The starting design is a 69-residue minibinder that lays its second and third helices against a CheW-like domain-containing protein from Dehalococcoidia.

Target: MEKEKIIADTPVKVCGMTLIPIVQVNIHCFSKKKMISSFGSKKPLFVVVVQESGIRAFDMDGEHVEVEELMDKVPGLREMV

Starting design: PDEAAPAAARGLSEAEVSRIRKRLEPILVRLFENSEYQANESEREIERIARREEKLIEEFIDLVREEAQ

Helix 2 runs past target Val12, Val14, Cys15, Pro21 and Pro44. Helix 3 covers the strand residues Met17, Leu19, Val47, Val49 and Phe58 on the target, with salt bridges and hydrogen bonds on either side. All structures and binding effects here are model predictions, so experiments might show something different.

Each step mutates the binder and compares the result with the reference, the best design so far.

## Step 1: Position 31

Q: Leu31 in helix 2 packs against target Pro21. What does L31Y do?

A: The modelled interface deteriorates sharply, and the binder has no reliable placement. Tyrosine's rigid ring and polar hydroxyl may fit poorly where leucine sits.

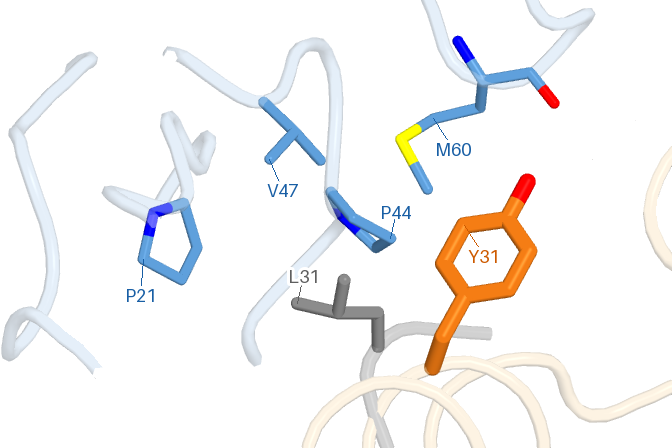
L31Y on the reference pose near target Pro21, Pro44, Val47 and Met60, with the old side chain gray, the new one orange and target residues blue. In every panel, a dashed line is a polar contact in that particular model; only those that persist from model to model count as bonds in the text.

## Step 2: Position 60

Q: Phe60 in helix 3 touches target Met17, Leu19, Val47, Val49 and Phe58. How does F60A fare?

A: It is predicted to bind far worse, with no convincing pose. Alanine's lone methyl group probably leaves this hydrophobic patch unfilled.

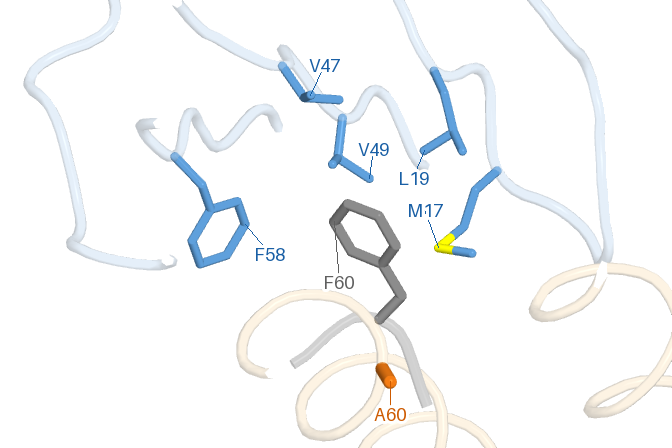
F60A on the reference pose, with target Met17, Leu19, Val47, Val49 and Phe58.

## Step 3: Positions 31, 56 and 67

Q: Leu31 meets target Pro21, and Leu56 rests on target Phe58, Met60 and Gly62. Glu67 hydrogen-bonds to target Ser53 and the backbone of the similarly charged Glu52. What about L31I+L56M+E67Q?

A: The trio is expected to hurt badly, and the docking becomes uncertain. Any relief of charge repulsion by glutamine is apparently not enough, though the loss cannot be assigned to one mutation.

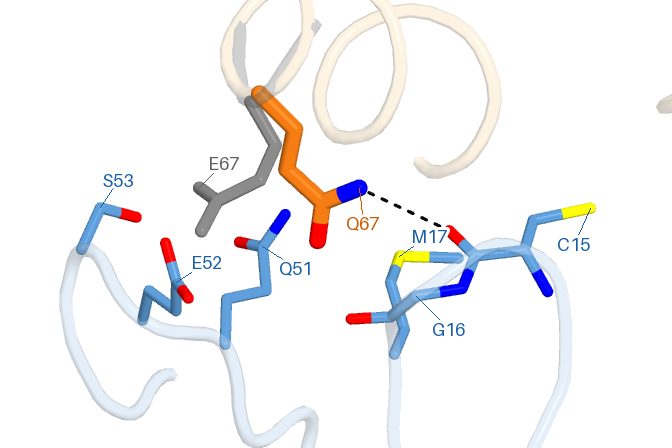
E67Q beside target Gln51, Glu52 and Ser53.

## Step 4: Positions 24, 63 and 64

Q: Leu24 touches target Val14, and Val64 touches target Met17. Leu63 packs on target Met17, Val49, Arg56 and Phe58, and its backbone hydrogen-bonds to target Gln51. What follows from L24D+L63Y+V64I?

A: The variant comes out far behind in the prediction, without a dependable binding mode. A charge against valine and extra bulk in helix 3 are both plausible causes.

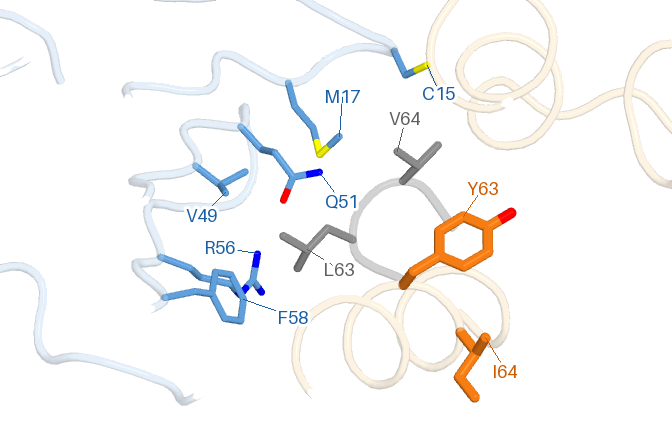
L63Y+V64I on the reference pose near target Met17, Val49, Arg56 and Phe58.

## Step 5: Positions 20, 23 and 63

Q: Ile20 contacts target Cys15, Arg23 contacts target Val14 and Cys15, and Leu63 covers target Met17, Val49, Arg56 and Phe58. How does I20V+R23F+L63D do?

A: It is predicted to be very damaging, and no clear pose emerges. Burying aspartate on a largely nonpolar surface is probably costly, although the helix 2 mutations may contribute too.

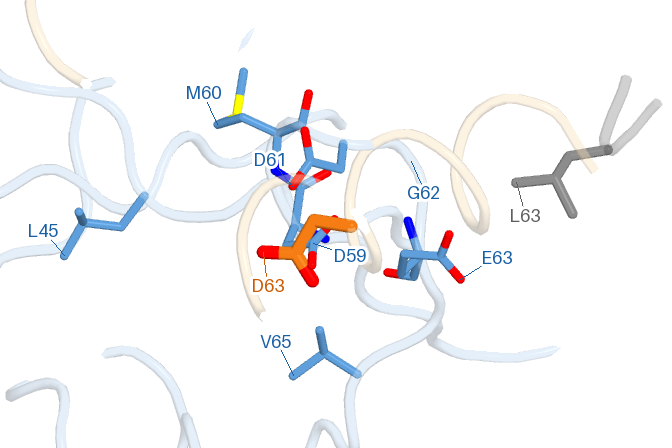
L63D on the reference pose, with target Asp59, Met60, Asp61 and Gly62 among the residues drawn.

## Step 6: Position 52

Q: Arg52 in helix 3 forms a salt bridge with target Asp61 and a hydrogen bond to the backbone of target Met60. What does R52S change?

A: Predicted binding is much worse, and the binder's position is left in doubt. Serine is short and neutral, so it presumably cannot replace the link to this acidic loop.

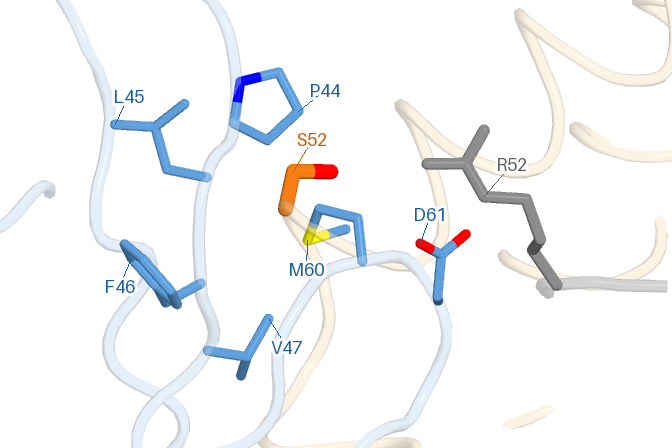
R52S on the reference pose near target Met60 and Asp61.

## Step 7: Position 23

Q: Arg23 in helix 2 lies against target Val14 and Cys15. What is the effect of R23V?

A: The modelled interface deteriorates severely and has no well-defined arrangement. Arginine can pack through its long carbon stem while its charged tip stays in water. Valine lacks that reach and charge and suits helices less well, any of which could matter.

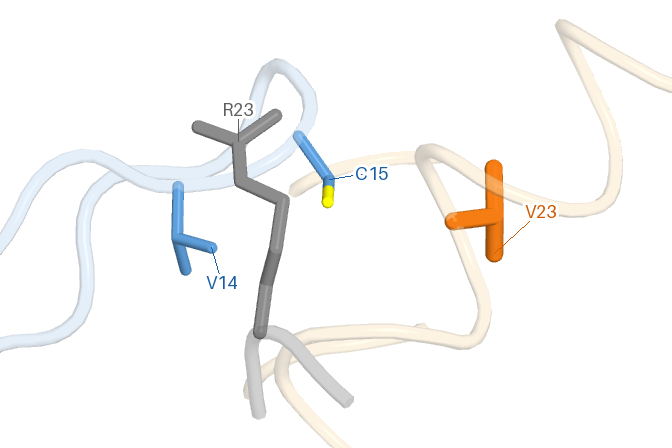
R23V on the reference pose beside target Val14 and Cys15.

## Step 8: Positions 20, 32 and 60

Q: Ile20 touches target Cys15, Phe32 touches target Met60, and Phe60 sits on the nonpolar patch around target Val47. How does I20L+F32Y+F60Y compare?

A: These modest chemical changes are expected to hurt greatly, leaving no trustworthy pose. The two added hydroxyls may lack hydrogen-bond partners, but neither is tested separately from I20L.

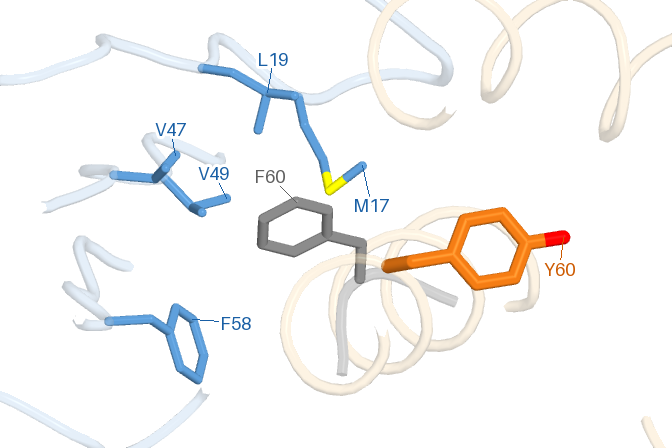
F60Y on the reference pose, with target Met17, Leu19, Val47, Val49 and Phe58.

## Step 9: Positions 34 and 52

Q: Asn34 in helix 2 packs against target Lys42 and Pro44, while Arg52 engages target Asp61 and the Met60 backbone. What does N34Q+R52K do?

A: The pair is predicted to bind far better and becomes the reference. Gln34 touches only target Lys42. Lys52 keeps the salt bridge but not the backbone hydrogen bond, and Leu63 loses touch with target Met17.

These contacts do not explain the gain, though glutamine's greater preference for helices might help. Together with R52S, the result suggests that position 52 needs a long, positive side chain.

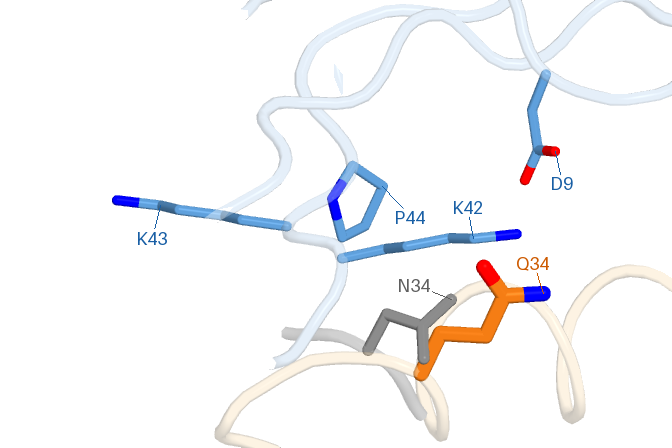
N34Q near target Lys42, Lys43 and Pro44.

## Step 10: Positions 35, 44 and 55

Q: In the reference, Ser35 touches target Lys43 and Pro44 and makes a backbone hydrogen bond with target Lys42. The binder's Arg44 has no steady contact, and Lys55 rests on target Gly62. What about S35M+R44E+K55R?

A: The modelled interface improves, and all three mutations carry forward. Met35 packs against target Pro44 and Met60, while Glu44 stays clear. Arg55 keeps the Gly62 contact, hydrogen-bonds to the backbone of target Asp61 and forms a salt bridge with target Glu63. Nonpolar packing and charge pairing could each contribute.

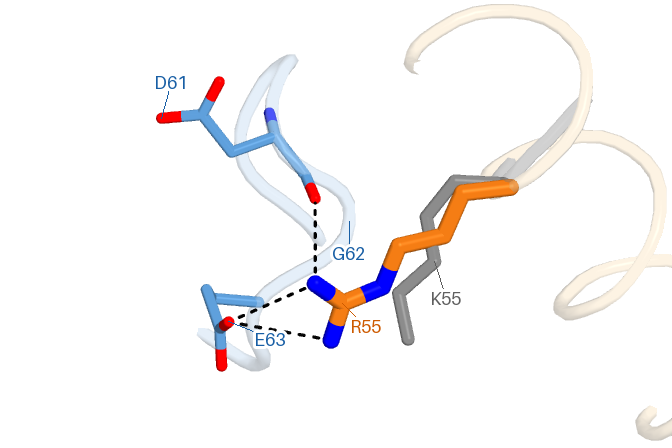
K55R beside target Asp61, Gly62 and Glu63.

## Step 11: Position 21

Q: Arg21 in helix 2 makes no lasting contact with the target. What happens with R21E?

A: The charge reversal is predicted to be highly damaging, and the binder no longer docks convincingly. Direct contacts offer no explanation. The mutation may upset the binder's own fold or its longer-range electrostatics.

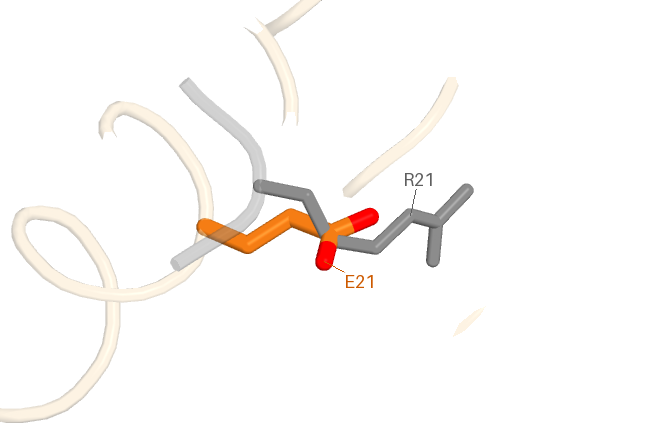
R21E, with no target residue close enough to draw.

## Step 12: Positions 27, 34 and 65

Q: Ile27 packs against target Val12 and Val14, Gln34 touches target Lys42, and Arg65 has no steady partner on the target. How does I27A+Q34M+R65A fare?

A: It comes out well behind in the prediction. Ala27 retains only target Val14, and Ala65 makes no steady contact. Met34 reaches target Thr10 and Val12, with a backbone hydrogen bond to Lys42.

Other contacts shift as well: Ile20 leaves target Cys15 as Leu24 and Val64 meet it, and Leu31 loses target Pro44 and Met60. Shrinking residue 27 may let helix 2 slip, though the mutations are not separated.

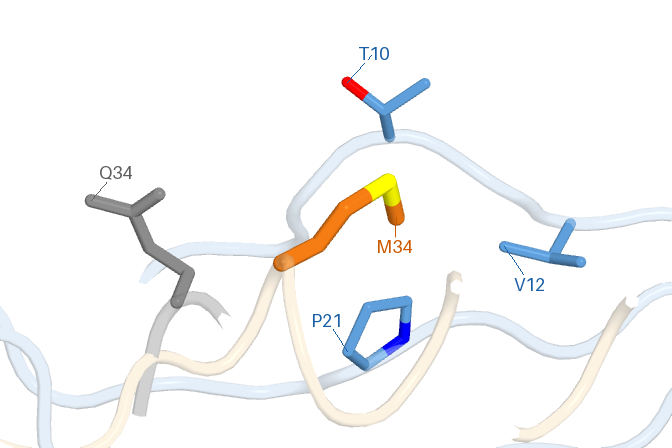
Q34M near target Thr10, Val12 and Pro21, with the old binder laid onto the new pose.

## Step 13: Positions 23 and 61

Q: Arg23 lies on target Val14 and Cys15, while Ile61 in helix 3 has no persistent target contact. What does R23L+I61V do?

A: The variant is predicted to bind much worse, and its placement is unreliable. Leucine suits helices, so the result hints that arginine's length or charge matters. I61V could also loosen the binder's internal packing.

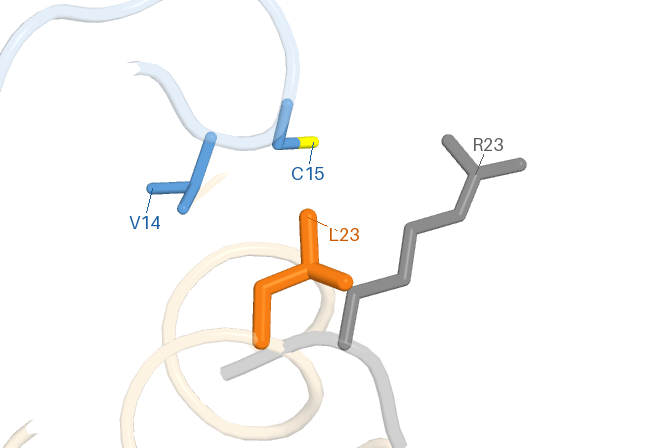
R23L beside target Val14 and Cys15.

## Step 14: Positions 20, 34 and 38

Q: Ile20 contacts target Cys15, Gln34 contacts target Lys42, and Gln38 only grazes target Ser41 and Lys43. What comes of I20F+Q34Y+Q38L?

A: The modelled interface deteriorates drastically, with no settled pose. The two new rings may crowd helix 2, and leucine may suit its polar neighbors poorly.

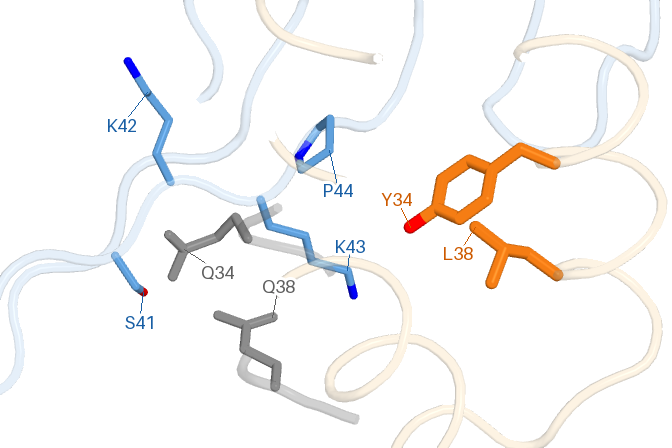
Q34Y+Q38L on the reference pose near target Ser41, Lys42, Lys43 and Pro44.

## Step 15: Positions 34, 59 and 60

Q: Gln34 touches target Lys42, Glu59 leans on target Phe58, and Phe60 spans target Met17, Leu19, Val47, Val49 and Phe58. How does Q34M+E59I+F60L compare?

A: The set is predicted to be tolerated, about level with the reference, which stays. Met34 touches target Lys42 and Pro44, and Ile59 touches target Phe58 and Gly62. Leu60 keeps only target Met17 and Leu19.

Leucine apparently preserves enough hydrophobic bulk where alanine does not, perhaps with help from Ile59. Q34M also looks less likely to explain step 12 by itself.

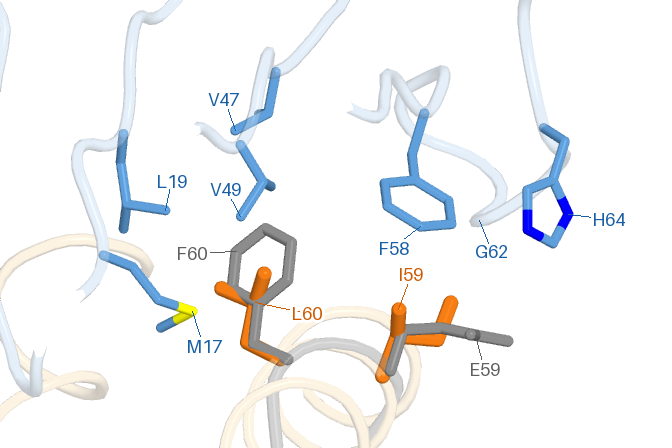
E59I+F60L with target Met17, Leu19, Phe58 and Gly62.

## Step 16: Positions 25, 59 and 60

Q: Glu25 in helix 2 has no steady target contact, Glu59 touches target Phe58, and Phe60 covers the nonpolar patch beside it. What about E25D+E59I+F60L?

A: Predicted binding is essentially unchanged, and the reference is kept. Asp25 stays off the target, while Ile59 and Leu60 repeat their step 15 contacts. Again Arg55 loses target Gly62 and Leu56 loses target Phe58, so the pair seems to redistribute packing without a net gain.

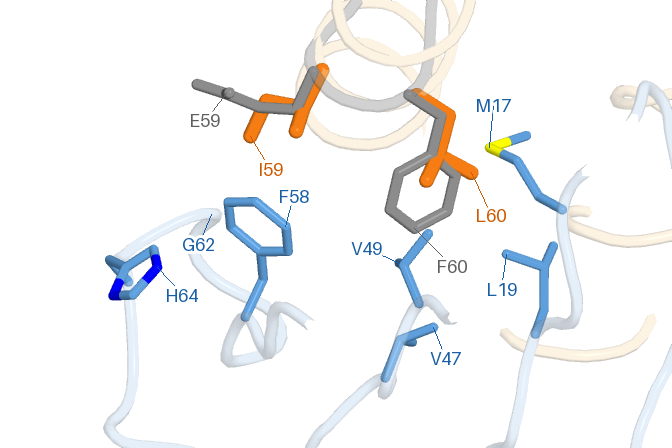
E59I+F60L near target Val47, Val49, Phe58 and Gly62.

## Step 17: Positions 27 and 31

Q: Ile27 packs on target Val12 and Val14, and Leu31 now reaches target Pro21, Pro44 and Met60. What does I27A+L31I do?

A: It is expected to hurt substantially. Ala27 merely brushes target Val12 and Leu19, Ile31 keeps only target Pro21, and Met35 loses target Met60. Thinner packing along helix 2 is the likely cause. Both mutations also appear in earlier predicted losses, but neither is tried alone.

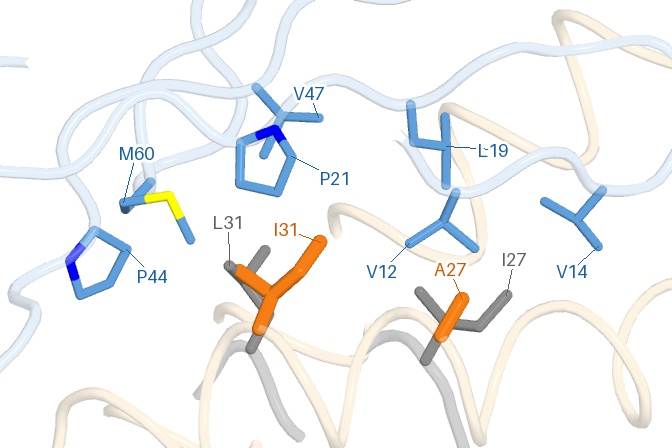
I27A+L31I with target Val12, Val14, Pro21, Pro44 and Met60.

## Step 18: Position 36

Q: Glu36 in helix 2 has no regular contact with the target. How does E36Y fare?

A: It comes out ahead in the prediction and becomes the reference. Tyr36 makes no steady target contact either. Leu31 trades target Pro44 for Val47, Met35 loses target Met60, and Arg55 loses target Gly62. The benefit is probably indirect, perhaps from removing a negative charge or changing how the helix sits.

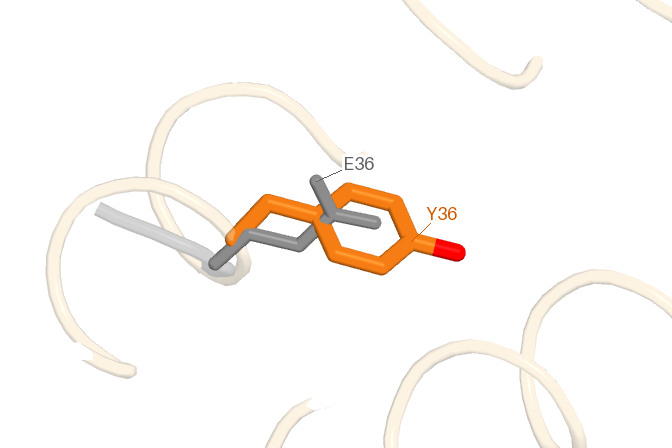
E36Y, with no target residue near enough to show.

## Step 19: Position 55

Q: Arg55 in helix 3 now makes only glancing contact with target Asp61. What is the effect of R55L?

A: The mutation is predicted to be strongly damaging. Leu55 touches Asp61 just as lightly, so contacts alone do not account for it. Lysine and arginine both carry a positive charge near target Asp61 and Glu63, and losing that attraction may be the cost.

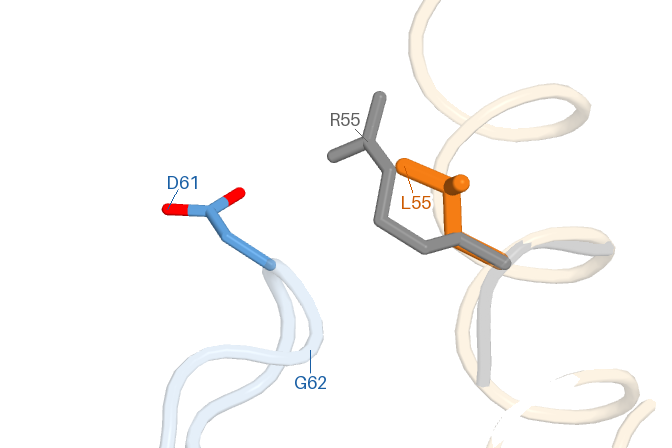
R55L beside target Asp61 and Gly62.

## What the predictions favor

The best design overall comes from step 18 and carries N34Q+S35M+E36Y+R44E+R52K+K55R. It is predicted to bind far better than the start, with a confidently modelled interface.

Final design: PDEAAPAAARGLSEAEVSRIRKRLEPILVRLFEQMYYQANESEEEIERIARKEERLIEEFIDLVREEAQ

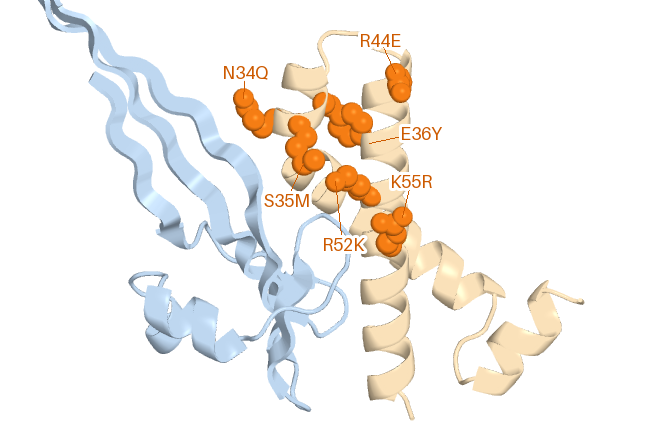
The final complex, with the target pale blue, the binder pale orange and side chains that differ from the start as orange spheres.

The predictions favor a sizeable hydrophobic side chain at binder position 60, over target Met17, Leu19, Val47, Val49 and Phe58. Phenylalanine spans this patch, and leucine is tolerated alongside Ile59. Leu56, Leu63 and Val64 extend the packing. In helix 2, Ile20, Arg23, Leu24 and Ile27 cover the stretch from target Val12 to Cys15, while Leu31, Phe32 and Met35 together meet target Pro21, Pro44, Val47 and Met60.

Around this core, the models favor long, positive side chains at binder positions 52 and 55, near the target's acidic Asp61 loop. The best design also has Gln34 against target Lys42, Glu66 paired with target Arg56, and Glu67 hydrogen-bonded to the target's Glu52–Ser53 loop.

Single mutations argue against alanine at 60, tyrosine at 31, valine at 23, and serine at 52 or leucine at 55. Combined ones suggest, less firmly, avoiding a smaller residue at 27 and charges or hydroxyls on the nonpolar face. Residues without target contacts count too: the predictions favor keeping Arg21 and placing tyrosine at 36.